Client: The target is the abasic site processing protein from Gammaproteobacteria.

Its sequence is: MCGRINIFSNDLNAKVSNSLGINFHSQQNLDLRPTQQVATLVMQNQEIDQQDASWGIQPAWSKKLLINAQAETVMNKKTFAYAFEQNRCLVPCSGWFEWRDEGGKRKQKYLFSHKEDVPLFMAGILYPSDDGMQLVTLTTSPTDECRPYHNRMPLLIVPSDILYWFHSEPKQLEHLLINNPSNIIKILAA

The starting minibinder is: MKLVNFELFSKEEQEKMLKVIEENPDEDDADLSLFVAKELGDDGYYYPMDKKNAIKTLKKLLKQ

Consultant: All structures and binding outcomes here are computed predictions, with no measurements behind them.

Client: In the first round, would the binder change L34Y make it bind better or worse than the starting design? L34, in helix 2, rests against the target's M1, G3 and W99.

Consultant: Far worse, by prediction. The tyrosine keeps those neighbours, reaches the target's R4 and P34, and hydrogen bonds to R4 and the backbone of G3. Those added contacts don't explain the loss, though the site may suit a compact aliphatic side chain better than a long ring with a polar tip. The starting design remains the template, meaning the best design so far, on which each change is made.

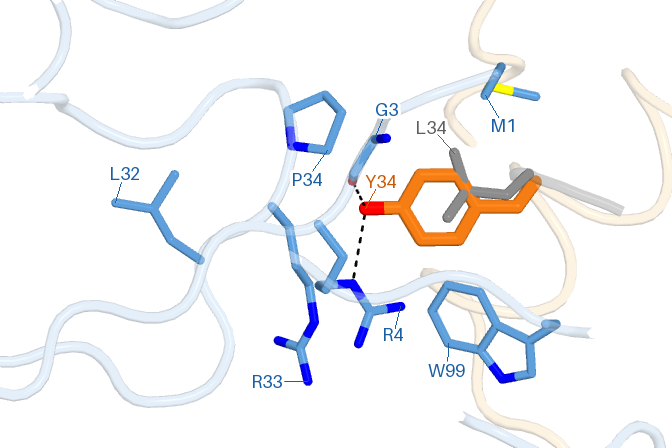
L34Y, with the old side chain gray, the new one orange and target residues, including M1, G3, R4 and W99, blue. Throughout, dashed lines are the polar contacts of just the one model drawn; some don't hold up in repeat predictions, and the text doesn't count them.

Client: What happens to binding if I introduce F9Y? F9 sits in a binder loop, against the target's K63 and K64.

Consultant: Predicted binding increases, and F9Y enters the template. The tyrosine only grazes the target's K64, and the binder's L8 loses its backbone hydrogen bond to target K63, so the contacts offer no clear reason for the gain.

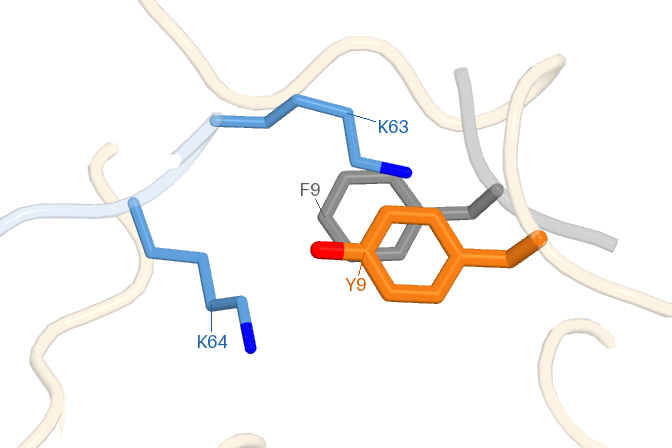
F9Y beside the target's K63 and K64.

Client: Does A30S bind more tightly than the template? A30, in the binder's helix 2, touches the target's R33.

Consultant: No, it is predicted to bind less tightly, so alanine stays. Serine still meets the target's R33 and adds a hydrogen bond to its R4. That bond may not repay the cost of taking a hydroxyl out of water.

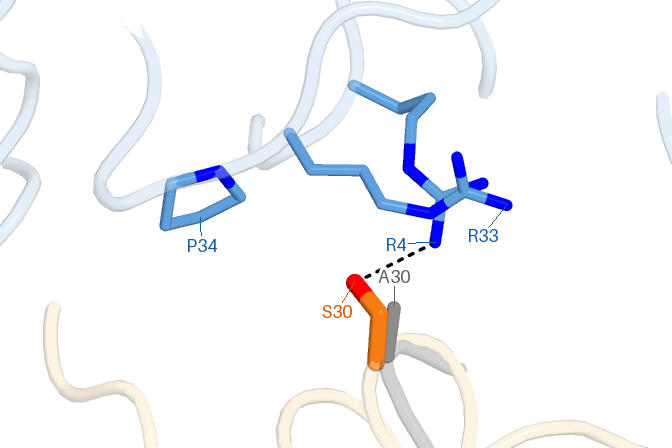
A30S with the target's R4, R33 and P34.

Client: Would F35D bind better or worse than the template? The binder's F35 lies in helix 2, against the target's W99 and K107.

Consultant: The prediction is far worse, and F35 is kept. The variant has no reliable modelled placement, so its contacts can't be described. Plausibly, a short, charged side chain cannot replace a ring lying against a tryptophan and the hydrocarbon stem of a lysine.

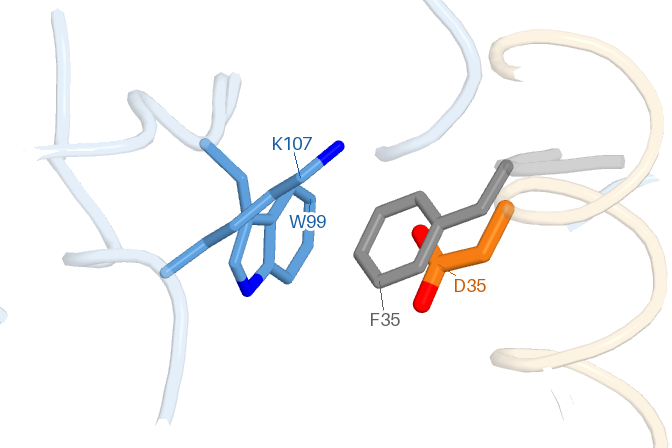
F35D with the target's W99 and K107.

Client: Suppose I introduce E27H, where the binder's loop glutamate forms a salt bridge with the target's R106. What happens to binding?

Consultant: Computed binding increases, and E27H joins F9Y in the template. Histidine gives up the salt bridge, but lies along the target's R106 and K107 and hydrogen bonds to the K107 backbone. A close fit against this loop seems to be worth more than the charge pair.

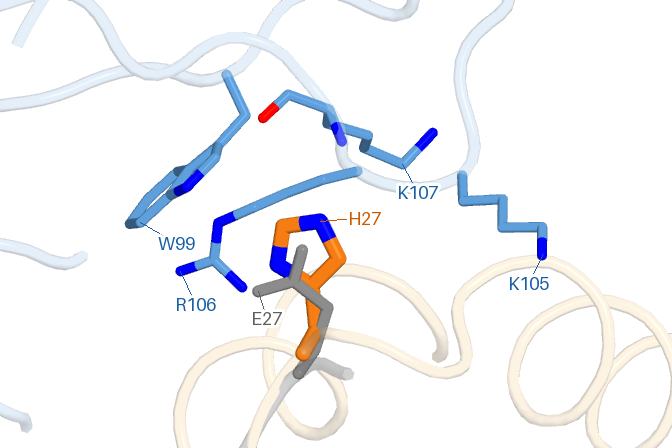
E27H near the target's W99, K105, R106 and K107.

Client: With H27 in place, does A30S make the binder hold more tightly? Its A30 still touches the target's R33.

Consultant: No, just about as tightly in the prediction, and the change is left out. Serine again contacts the target's R33 and hydrogen bonds to its R4. The earlier penalty doesn't recur, but in neither background does the extra bond bring a benefit.

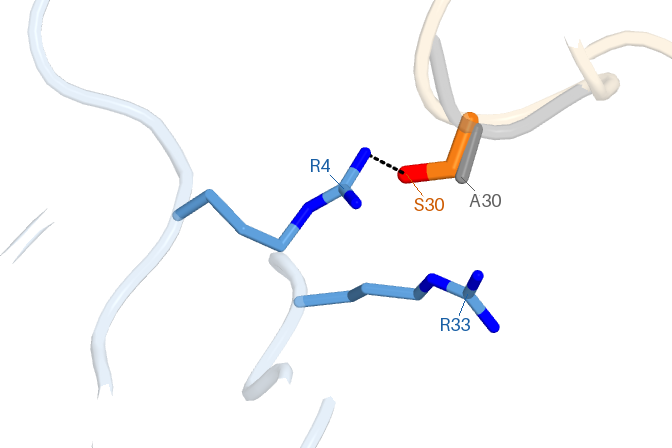
A30S beside the target's R4 and R33.

Client: Would L8Y be better or worse? In the template, this binder loop leucine makes no consistent contact with the target.

Consultant: Neither; predicted binding is about the same, so L8 stays. Tyrosine finds no lasting partner either, which probably explains why the larger ring matters so little.

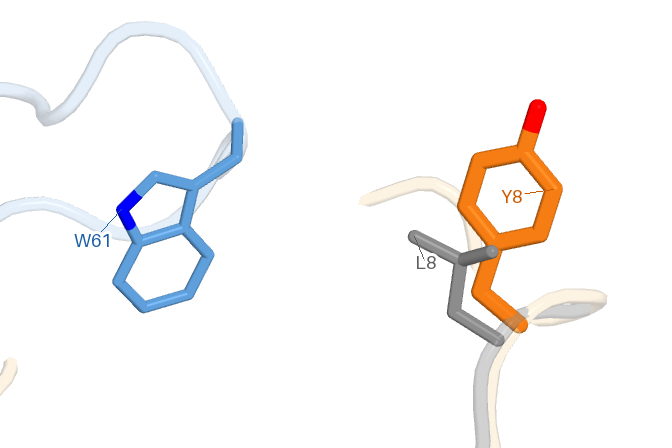
L8Y shown with the target's W61.

Client: What does K2N do to binding? The binder's K2, in a loop, makes a backbone hydrogen bond to the target's Q58 and leans on its K63, bringing two positive charges close.

Consultant: Modelled binding stays put, and K2 is retained. Asparagine only brushes the target's Q58 and K63. Relief from charge repulsion may offset the lost contacts, or neither may matter much.

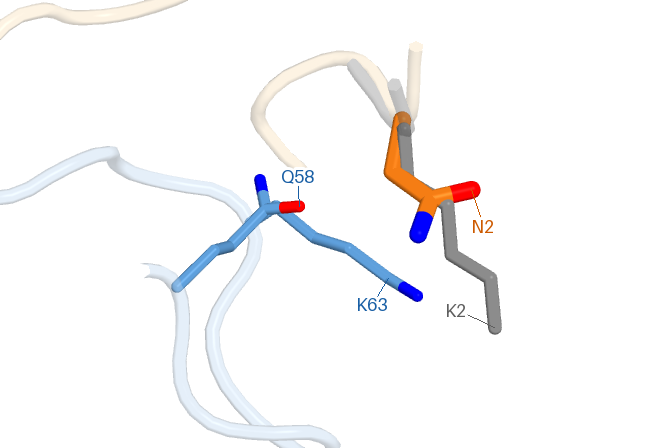
K2N with the target's Q58 and K63.

Client: Does G44D bind more tightly than the template? This binder loop glycine forms backbone-to-backbone hydrogen bonds with the target's I67 and N68.

Consultant: No, it is expected to bind about as tightly, so G44 remains. Aspartate preserves those bonds and adds contact with the target's N68, while the binder's D26 settles against target R106. The position appears to work through its main chain, which either residue can supply.

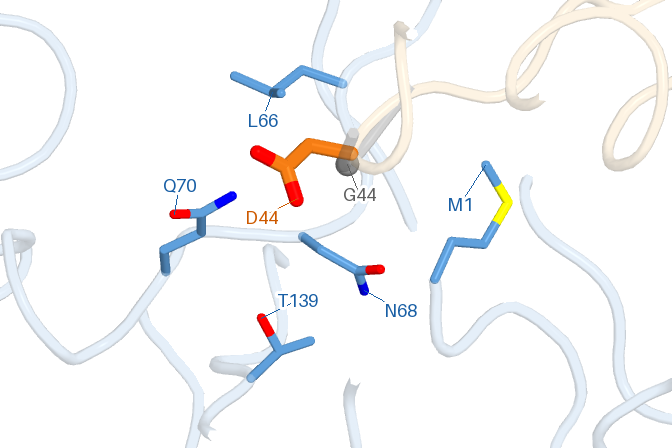
G44D among the target's M1, L66, N68, Q70 and T139.

Client: Would D26L bind better or worse? The binder's D26, in a loop, hydrogen bonds through its backbone to the target's R106.

Consultant: About the same by prediction, and the template is unchanged. Leucine keeps that bond and rests against the target's K105 and R106. Around target K63, the binder's L8 regains its backbone bond, L8 and Y9 make contact, and the charge of K2 is no longer close. None of this yields a net gain, so extra contacts alone are a poor guide.

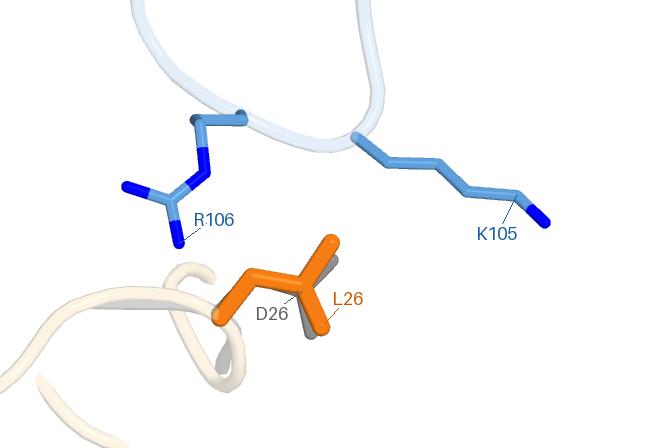
D26L beside the target's K105 and R106.

Client: I'm considering Y45A, in the binder loop where tyrosine lies across the target's K64, L65 and L66. What happens to binding?

Consultant: It increases in the prediction, and Y45A is carried forward with F9Y and E27H. Alanine touches only the target's K64. Elsewhere, the binder's L8 contacts target K63 and bonds to it through its own backbone, binder Y9 hydrogen bonds to the K63 backbone, and binder K2 no longer holds a like charge nearby. A small residue here may let the neighbouring loops seat more comfortably.

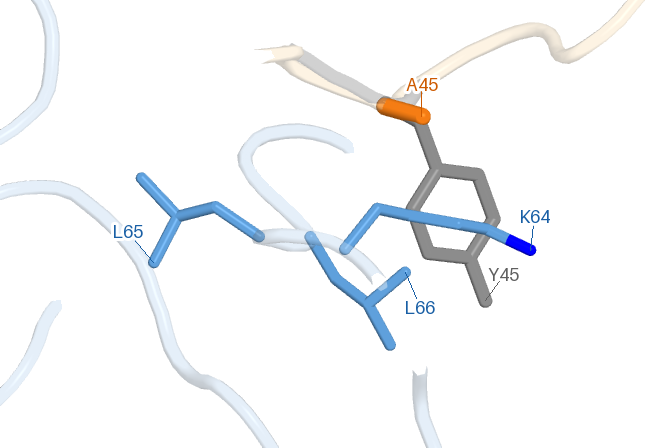
Y45A with the target's K64, L65 and L66.

Client: Does A45M bind more tightly than this new template, where the binder's alanine touches just the target's K64?

Consultant: No, less tightly, as modelled, so A45 stays. Methionine reaches the target's W61 and L66 as well as K64. Both methionine and tyrosine touch more of the target than alanine and fare worse, which suggests that bulk here hinders the overall fit.

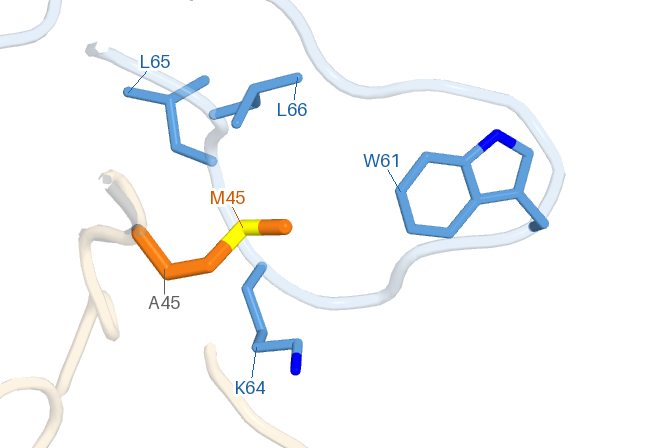
A45M near the target's W61, K64, L65 and L66.

Client: Would F35Y be better or worse? It adds a hydroxyl to the binder ring that meets the target's W99 and K107.

Consultant: Predicted binding is worse, and the change is dropped. Tyrosine keeps the target's K107 but loses W99. The binder's D26 gains contact with target R106, but its L34 also parts from W99, and its A30 loses a backbone bond to target R4. Accommodating the hydroxyl may nudge helix 2 out of position.

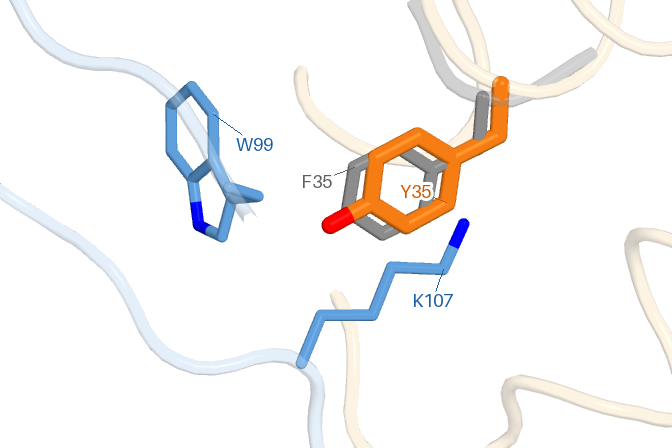
F35Y beside the target's W99 and K107.

Client: What happens to binding with A37F? The binder's A37, in helix 2, sits against the target's M1.

Consultant: Computed binding decreases sharply, so A37 is kept. The binder shifts on the target, and phenylalanine finds no stable contact. Hydrogen bonds disappear from the binder's Y9, A30 and D43 to the target's K63, R4 and M1, respectively. There is probably no room for a ring where the methyl group fits.

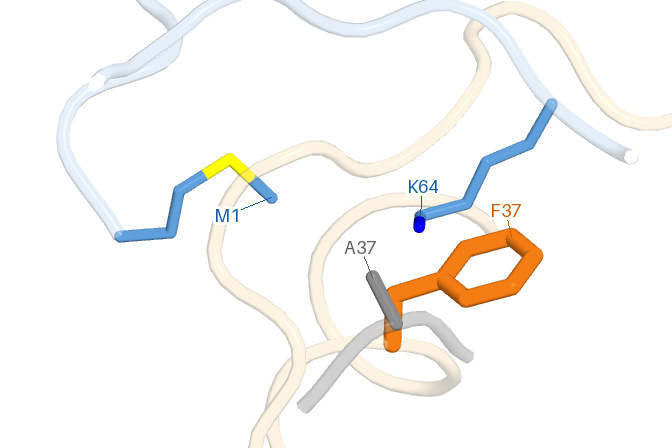
A37F with the target's M1 and K64.

Client: Does L8E bind more tightly? In the current template, the binder's L8 touches the target's K63 and makes a backbone hydrogen bond to it.

Consultant: No, predicted affinity is about equal, and L8 stays. Glutamate keeps both interactions without forming a salt bridge, while the binder's D42 no longer nestles against target K64. Together with L8Y, this suggests that the side chain at position 8 matters little.

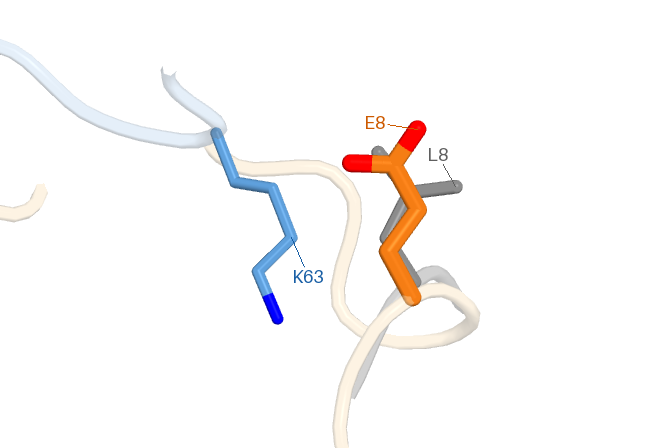
L8E beside the target's K63.

Client: Would F35D bind better or worse now that the template carries H27 and A45? The binder's F35 still lies against the target's W99 and K107.

Consultant: Far worse again in the prediction, and it isn't adopted. Aspartate has no persistent target partner. The binder's D26 loses its backbone bond to target R106, and its H27 loses both the R106 contact and the bond to the K107 backbone. Binder D28 gains a salt bridge with target R4, but binder K38 comes near the like-charged target K107. The ring seems to support the adjoining loop's contacts as well as its own.

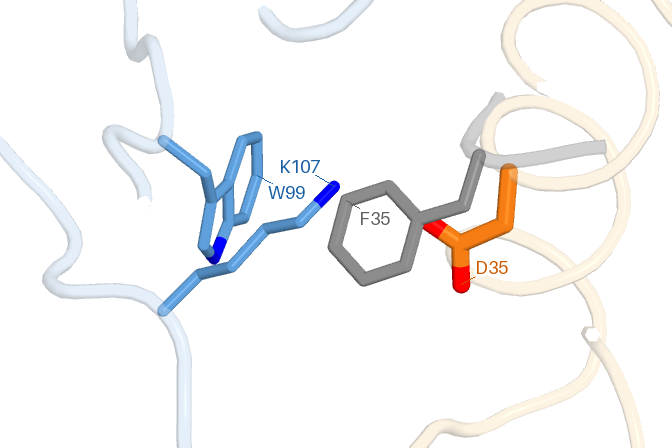
F35D near the target's W99 and K107.

Client: What if I introduce F35M, putting a flexible hydrophobic chain where the binder's ring meets the target's W99 and K107?

Consultant: Expected binding falls steeply, so the template keeps F35. Methionine touches the target's K107 but misses W99, and the binder's L34 loses W99 too. The binder's A30 and D43 lose their hydrogen bonds to the target's R4 and M1, although binder D28 pairs with R4. Hydrophobicity alone appears insufficient without the flat ring.

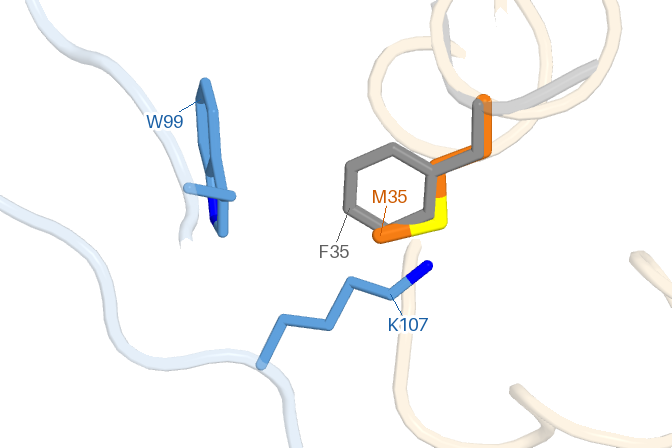
F35M with the target's W99 and K107.

Client: Does F35G bind more tightly than the template? It removes the binder side chain that contacts the target's W99 and K107.

Consultant: No, far less tightly by prediction, and it is set aside. Glycine makes no sustained contact. The adjoining binder loop rearranges: H27 leaves the target's R106 for W99, and D26 trades its backbone bond to R106 for close contact and a salt bridge. Binder Y9 also loses its bond to target K63. These adjustments apparently cannot make up for the missing ring.

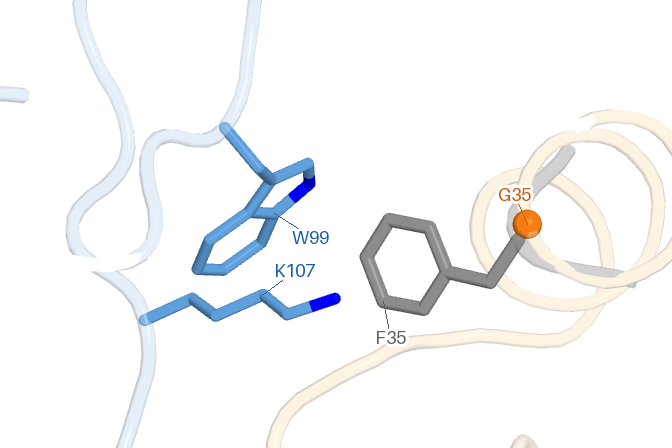
F35G shown with the target's W99 and K107.

Client: Which design ranks best overall?

Consultant: The one carrying F9Y, E27H and Y45A. It is predicted to bind far better than the start, and its interface is modelled with confidence.

Its sequence is: MKLVNFELYSKEEQEKMLKVIEENPDHDDADLSLFVAKELGDDGAYYPMDKKNAIKTLKKLLKQ

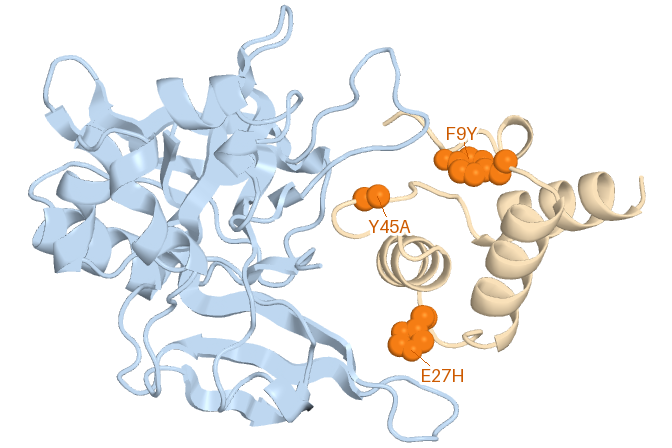
The whole final complex, with the target pale blue, the binder pale orange and the side chains changed by F9Y, E27H and Y45A as orange spheres.

Client: What does this target want from a binder?

Consultant: The predictions favor a closely fitted helix 2, with the binder's L34 against the target's M1, G3 and W99, and its F35 against W99 and K107. Phenylalanine outranks every replacement tried, even tyrosine. Alanine suits binder positions 30 and 37. Nearby, the binder's D28 and D31 form salt bridges with the target's R33 and R4, though no round tests them.

Along the target's K63 to N68, the predictions favor backbone pairing through binder positions 44 and 46, a small side chain at 45, and tyrosine over phenylalanine at 9. Against the target's R106 and K107, they prefer histidine to glutamate at binder position 27. Binder positions 2, 8, 26 and 44 tolerate the changes tried, without gain.

They disfavor a bulky ring at binder position 34 or 37, a large side chain at 45, and giving up the plain phenyl ring at 35.